Biochemist: The target is a DinB-like domain-containing protein from Bacillaceae, with this sequence: MNKEEMKRHYIEFIFWAEQMGSVQEEEWRSPIEEGKWSVAAVVTHLLFWDKFSLKERLPYFKEGASLPAYPDFQEVNDAARAHAVKHEKNDMIEELIRVRRQYLDMLDSLTQADLDIRFAIGNNSMTVRDYFMDFIKHDRHHQTQIDKILRR

The starting design is a 91-residue minibinder: QKITYRDIAEVLRVVARGPTKPVGALISKEDFEKLFAKLEKAKTSGELVEIARSFAKDFAKKKGKKVKKSDEEKFDARLQKVKEKIDKAKQ

The two are predicted to dock like this:
Amino acid sequence: MNKEEMKRHYIEFIFWAEQMGSVQEEEWRSPIEEGKWSVAAVVTHLLFWDKFSLKERLPYFKEGASLPAYPDFQEVNDAARAHAVKHEKNDMIEELIRVRRQYLDMLDSLTQADLDIRFAIGNNSMTVRDYFMDFIKHDRHHQTQIDKILRR
Amino acid sequence: QKITYRDIAEVLRVVARGPTKPVGALISKEDFEKLFAKLEKAKTSGELVEIARSFAKDFAKKKGKKVKKSDEEKFDARLQKVKEKIDKAKQ
């Protein structure tokens, strides 16, 4: 995946998030599957990890960098679920879009060669390309879950 | 001067909201891909707006949706505002 293909994903994601504004409150608060997170909780989960990435990862892509291991996933996810309960749909969507626009800014600042920068998170070595592709795959997974409930 | 992905993203925000919110007629990923391919080829902000306007009209027709003239005018006004913002940023 090159830089332009990554930017295309984030533009599509923003478009998708804008369309979420037409989701009825009942659907927004409905679980994606019985016993699973609500649509609101999944969106807030994406937002919290986007904010983490924007603050703690994206500014530090440098050849040979050694970045801290991920925080406790359950702690972050529990905070996101609690946040989703307390906040309005449109505010969540606008904040998600605001953060994803900063991803476009960051991708504009990178060259194609910068995508091959190698760094470590904890003990795991990866490239900047690998990092983005993992998060893009994560986006598409959750978009599929939500689209199944909203389009049927 | 040059159309950026940011300019395309701003136009797409207007398209995502559309002239009306059609029930069960959210724009599919396939239709998005076709729209995006056209927008990437645009050379001017006027071309972006015309592509978006044409897409919204064709999409509403495809879904059998009648759009009130007042809603169409509001949609066109939102596109024009984005065009003006793009043009101002490039002065």

How does it sit?

Structural biologist: Two helices and their connecting loop cover the target's I11 and F15, ringed by salt bridges to target R8, E18, E94, R101 and D105. Every structure and binding outcome here is computed, not measured.

Biochemist: The first trial is F32R. Binder F32, in helix 2, rests on target I11, E12 and F15. What is the predicted effect on binding?

Structural biologist: Decline. Arginine keeps F15 and forms salt bridges with target E12 and D147, but loses I11 and nears the like-charged R152. The charge pairs apparently cannot replace the ring's packing.

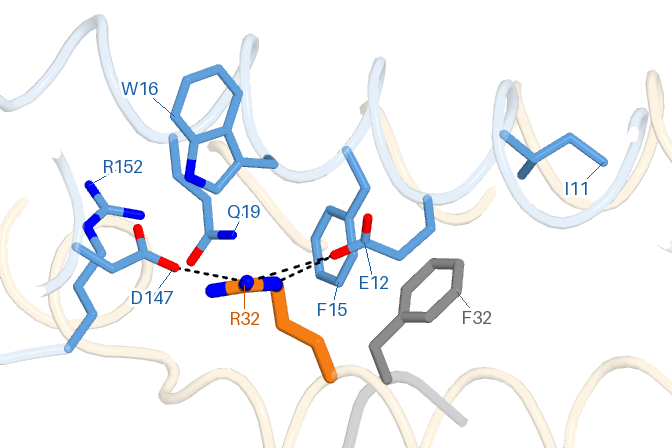
F32R near target I11, E12, F15, D147 and R152, with the old side chain gray, the new one orange and target residues blue. Here and below, any dashes link polar atoms that lie close in one sampled model; only those that persist from model to model count as bonds in the text.

Biochemist: Binder F36, also in helix 2, lies against target R8 and I11. Is F36K expected to keep, gain or lose binding?

Structural biologist: Likely to lose a great deal. No reliable pose emerges, but a positive charge beside R8 is plausibly unwelcome.

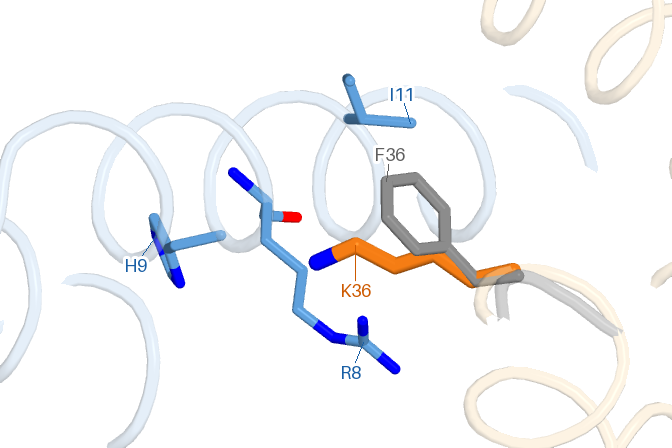
F36K laid onto the earlier design's pose, with target R8, H9 and I11.

Biochemist: Would F32A, removing the ring from target I11, E12 and F15, make the binder better?

Structural biologist: Probably not; it looks far worse. The placement is uncertain, though a methyl presumably leaves that space unfilled.

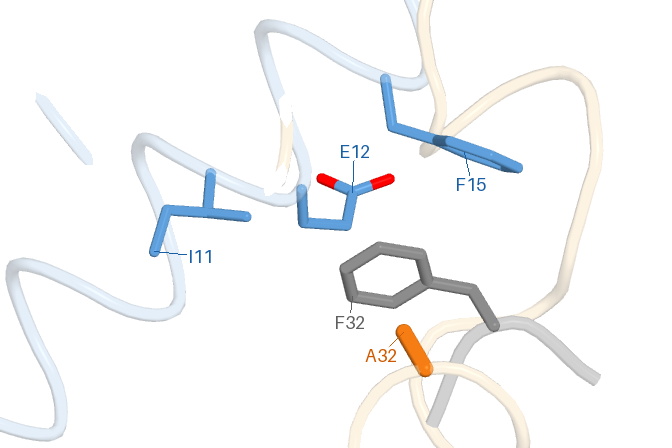
F32A laid onto the earlier design's pose, with target I11, E12 and F15.

Biochemist: F36H puts a different ring against target R8 and I11. Your prediction?

Structural biologist: Decline, and a steep one. Histidine touches only R8. Alongside lysine, this suggests the site prefers a large nonpolar group.

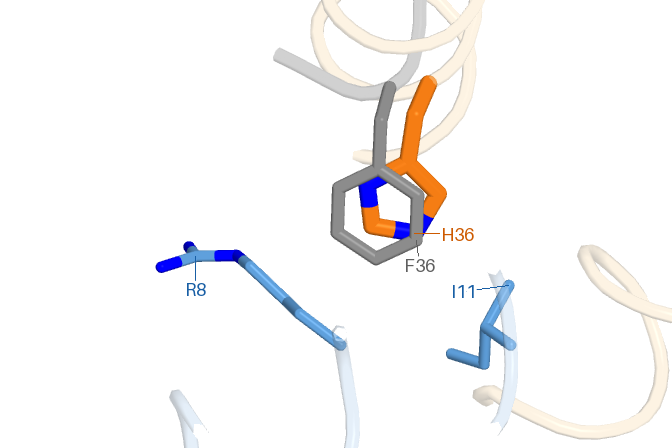
F36H beside target R8 and I11.

Biochemist: What should F32H, the same swap over target I11, E12 and F15, do to binding?

Structural biologist: Likely weaken it greatly, and there is no trustworthy pose. Every replacement tried here is less hydrophobic than phenylalanine, which may be their shared problem.

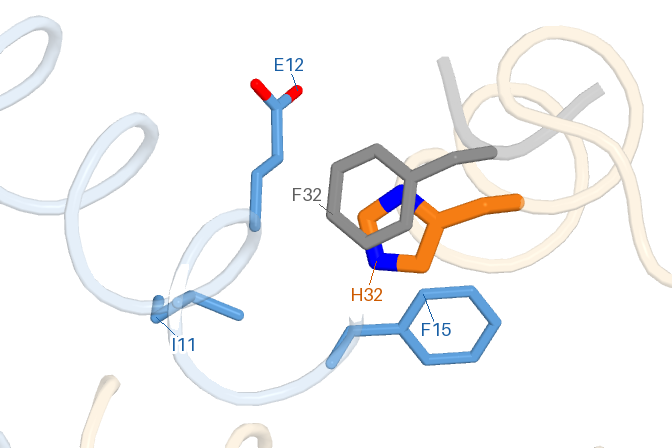
F32H with target I11, E12 and F15.

Biochemist: Binder A16, in helix 1, contacts target F15 and E18. Would A16G improve the design?

Structural biologist: Probably, yes, and it becomes the current lead. Glycine only grazes F15, E18 and Q19. Binder R6 gains a salt bridge to target D108 and binder L26 reaches target L150, while binder R13 loses target E94. Removing the methyl may let the helix settle closer.

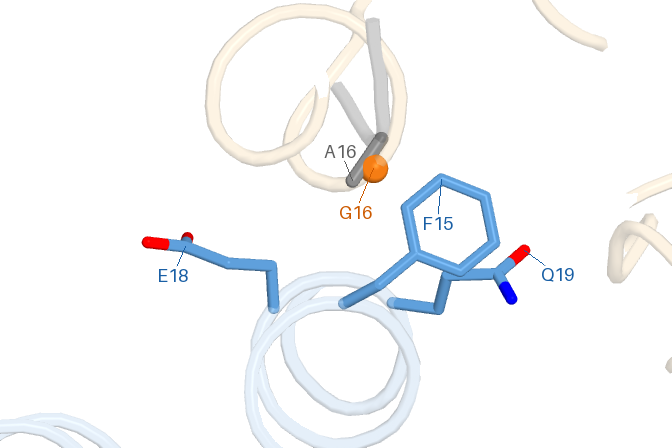
A16G next to target F15, E18 and Q19.

Biochemist: In that lead, the binder's loop residue L26 touches target Q19, L150 and R151, with a backbone hydrogen bond to R151. A verdict on the forecast on L26P?

Structural biologist: Decline, by a wide margin. Proline trades all those contacts for target R152. Its rigid ring and missing amide hydrogen probably suit this loop poorly.

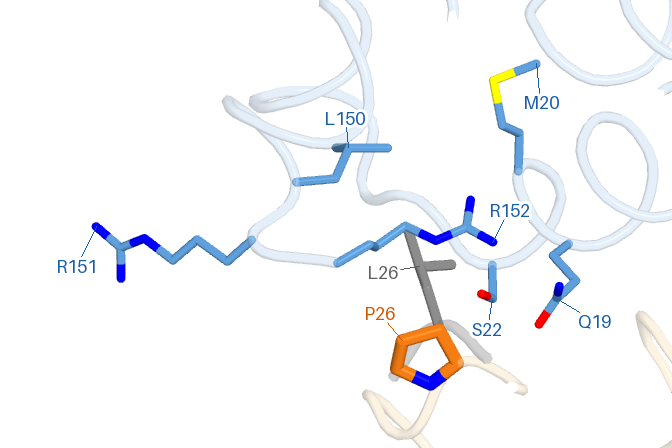
L26P among target Q19, L150, R151 and R152.

Biochemist: Binder R17, in helix 1, lies along target E18 and forms a salt bridge with it. Should R17G keep, gain or lose binding?

Structural biologist: Likely to lose much of it. Glycine hardly reaches E18, and a second consecutive glycine may also loosen the helix.

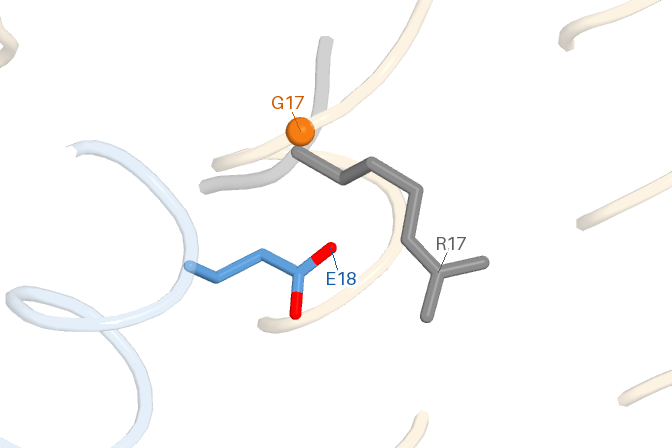
R17G beside target E18.

Biochemist: In the binder's loop, I27 rests on target F15 and Q19, its backbone hydrogen-bonded to Q19. Would I27V help?

Structural biologist: Probably not; it looks unchanged, so isoleucine stays. Valine preserves all these contacts, suggesting the extra carbon is dispensable.

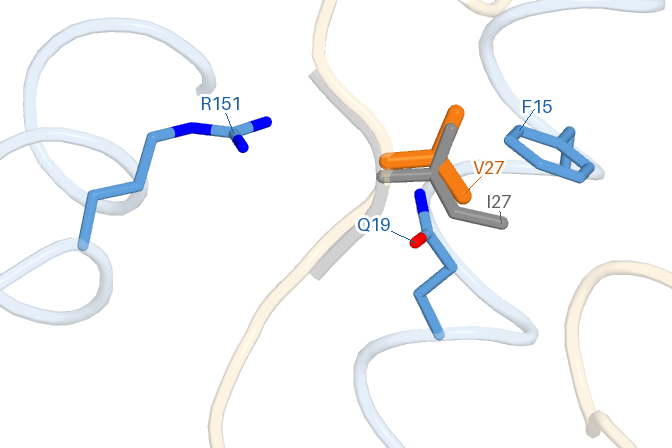
I27V with target F15, Q19 and R151.

Biochemist: Binder Y5, early in helix 1, sits against target K7 and I11. Sum up the prediction for Y5L.

Structural biologist: Improvement. The current lead is now Y5L/A16G. Leucine touches the same residues, so the contacts do not explain the gain. Perhaps a compact aliphatic group fits better against I11 and the lysine's carbon chain.

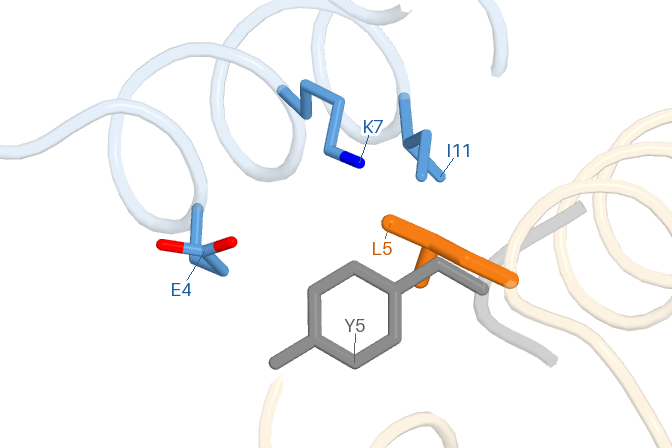
Y5L near target E4, K7 and I11.

Biochemist: In this lead, binder G16 makes a backbone-to-backbone hydrogen bond with target Q19. Which way is binding expected to go with G16P?

Structural biologist: Likely down. Proline touches F15, E18 and Q19, but the hydrogen bond disappears, and binder R13 stops packing against target I14 and E18. Since alanine also trails glycine, close backbone approach seems more valuable than side-chain contact.

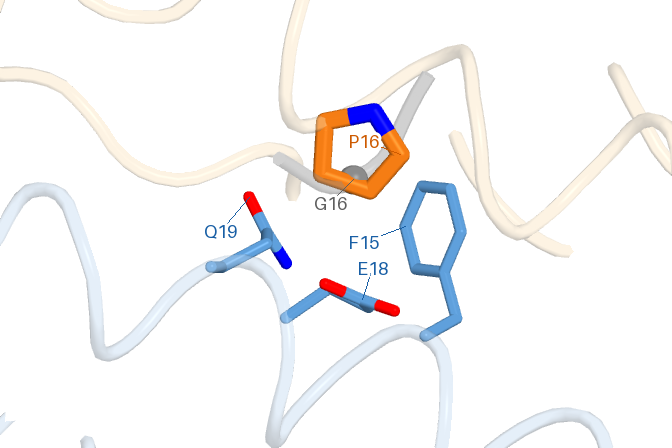
G16P against target F15, E18 and Q19.

Biochemist: Binder E40, in helix 2, now only brushes target R8. Would E40L be an upgrade?

Structural biologist: Probably not; predicted binding is about the same, and glutamate stays. Leucine finds no lasting partner, so this position appears peripheral.

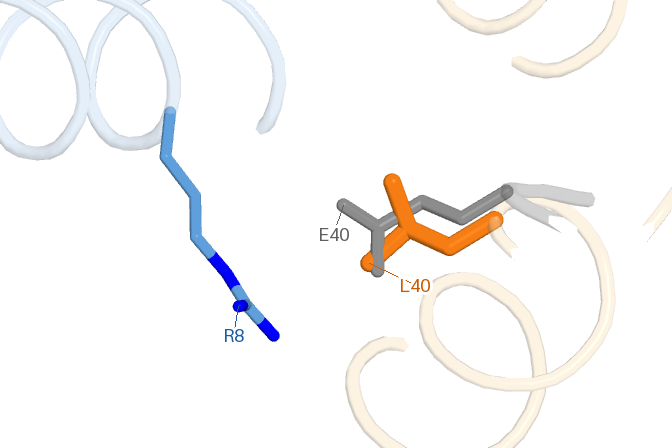
E40L near target R8.

Biochemist: Binder K29, in helix 2, sits near the like-charged target R140. What change is predicted for K29P?

Structural biologist: None, so it is not adopted. Proline removes the charge but makes no consistent contact. Any repulsion was probably minor.

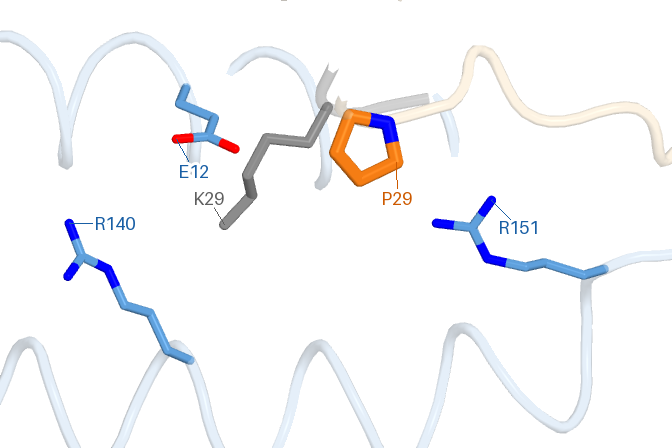
K29P with target E12, R140 and R151.

Biochemist: Binder R17 still packs against target E18. Is R17V expected to hold, gain or lose binding?

Structural biologist: Likely to lose heavily. Valine scarcely meets E18. Like glycine, it lacks arginine's reach and charge and is less suited to a helix; these trials cannot separate those effects.

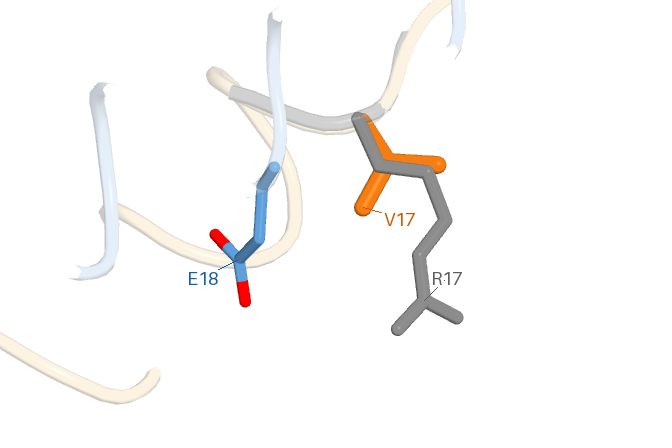
R17V beside target E18.

Biochemist: Binder E33, in helix 2, forms a salt bridge with target R8. Would E33D make a better binder?

Structural biologist: Probably not; it looks equivalent, and the current lead stands. The shorter acid still reaches R8, so either length seems adequate.

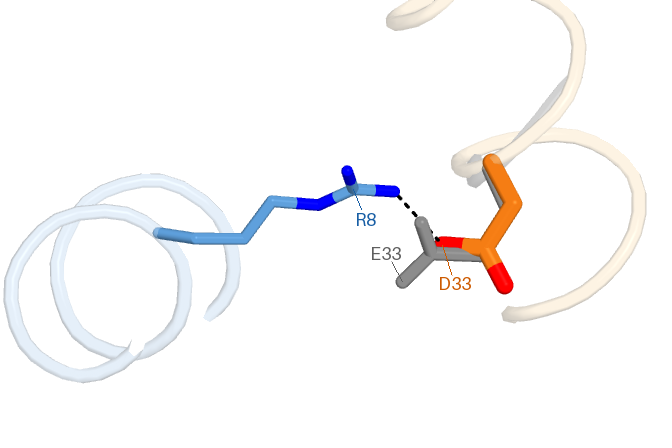
E33D beside target R8.

Biochemist: I27S changes the loop residue that covers target F15 and Q19 and bonds to Q19 through its backbone. Your prediction?

Structural biologist: Decline, a large one. Serine keeps that bond and adds hydrogen bonds to Q19 and target R151, but loses the packing. Given that valine is tolerated, nonpolar cover of F15 probably matters more.

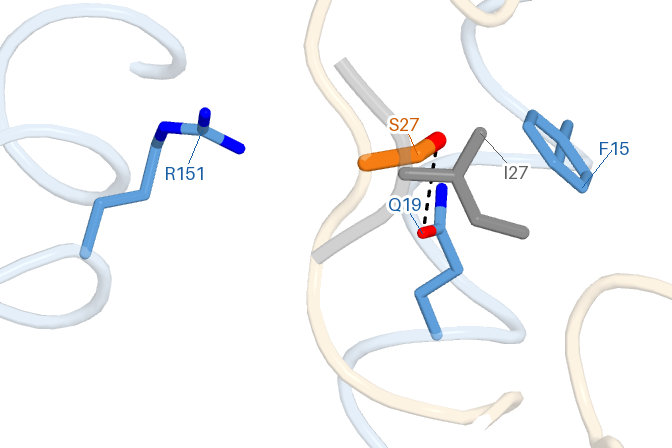
I27S with target F15, Q19 and R151.

Biochemist: Binder L12, in helix 1, leans on target F15. Should binding hold, rise or fall with L12F?

Structural biologist: Likely to fall sharply. Phenylalanine adds contact with target I11, but binder G16 loses its hydrogen bond to target Q19, I27 its packing there, and R6 its salt bridge to target D108. The bulkier ring may prop the surfaces apart.

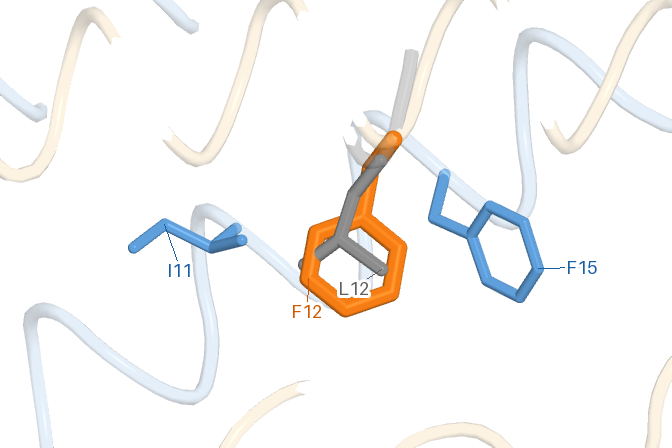
L12F against target I11 and F15.

Biochemist: Which design comes out best overall?

Structural biologist: Y5L/A16G, predicted to bind far better than the start, with a confidently modelled interface. Its sequence is: QKITLRDIAEVLRVVGRGPTKPVGALISKEDFEKLFAKLEKAKTSGELVEIARSFAKDFAKKKGKKVKKSDEEKFDARLQKVKEKIDKAKQ

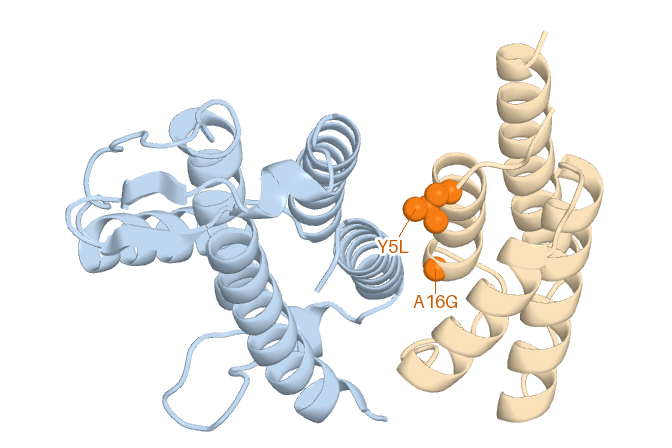
The whole final complex, with the target pale blue, the binder pale orange and the Y5L and A16G positions as orange spheres.

Biochemist: What does this target want from a binder?

Structural biologist: The predictions favor a snug nonpolar cover over the target's I11, F15 and the neighboring stretch from K7 to Q19. On the binder, that means leucine at 5, 12 and 26, isoleucine or valine at 27, and phenylalanine at 32 and 36. Glycine suits 16, where the backbone meets target Q19, and arginine suits 17, beside target E18.

Around that core, binder R6, E10, R13 and E33 pair with target D105 and D108, R101, E18 and R8 respectively, though only 33 is tested, and it accepts either acid. Positions 29 and 40 appear tolerant. The predictions argue against polar or small residues at the nonpolar anchors, extra bulk at 12 or 16, glycine or valine at 17, and proline at 26, even when a mutation brings new contacts.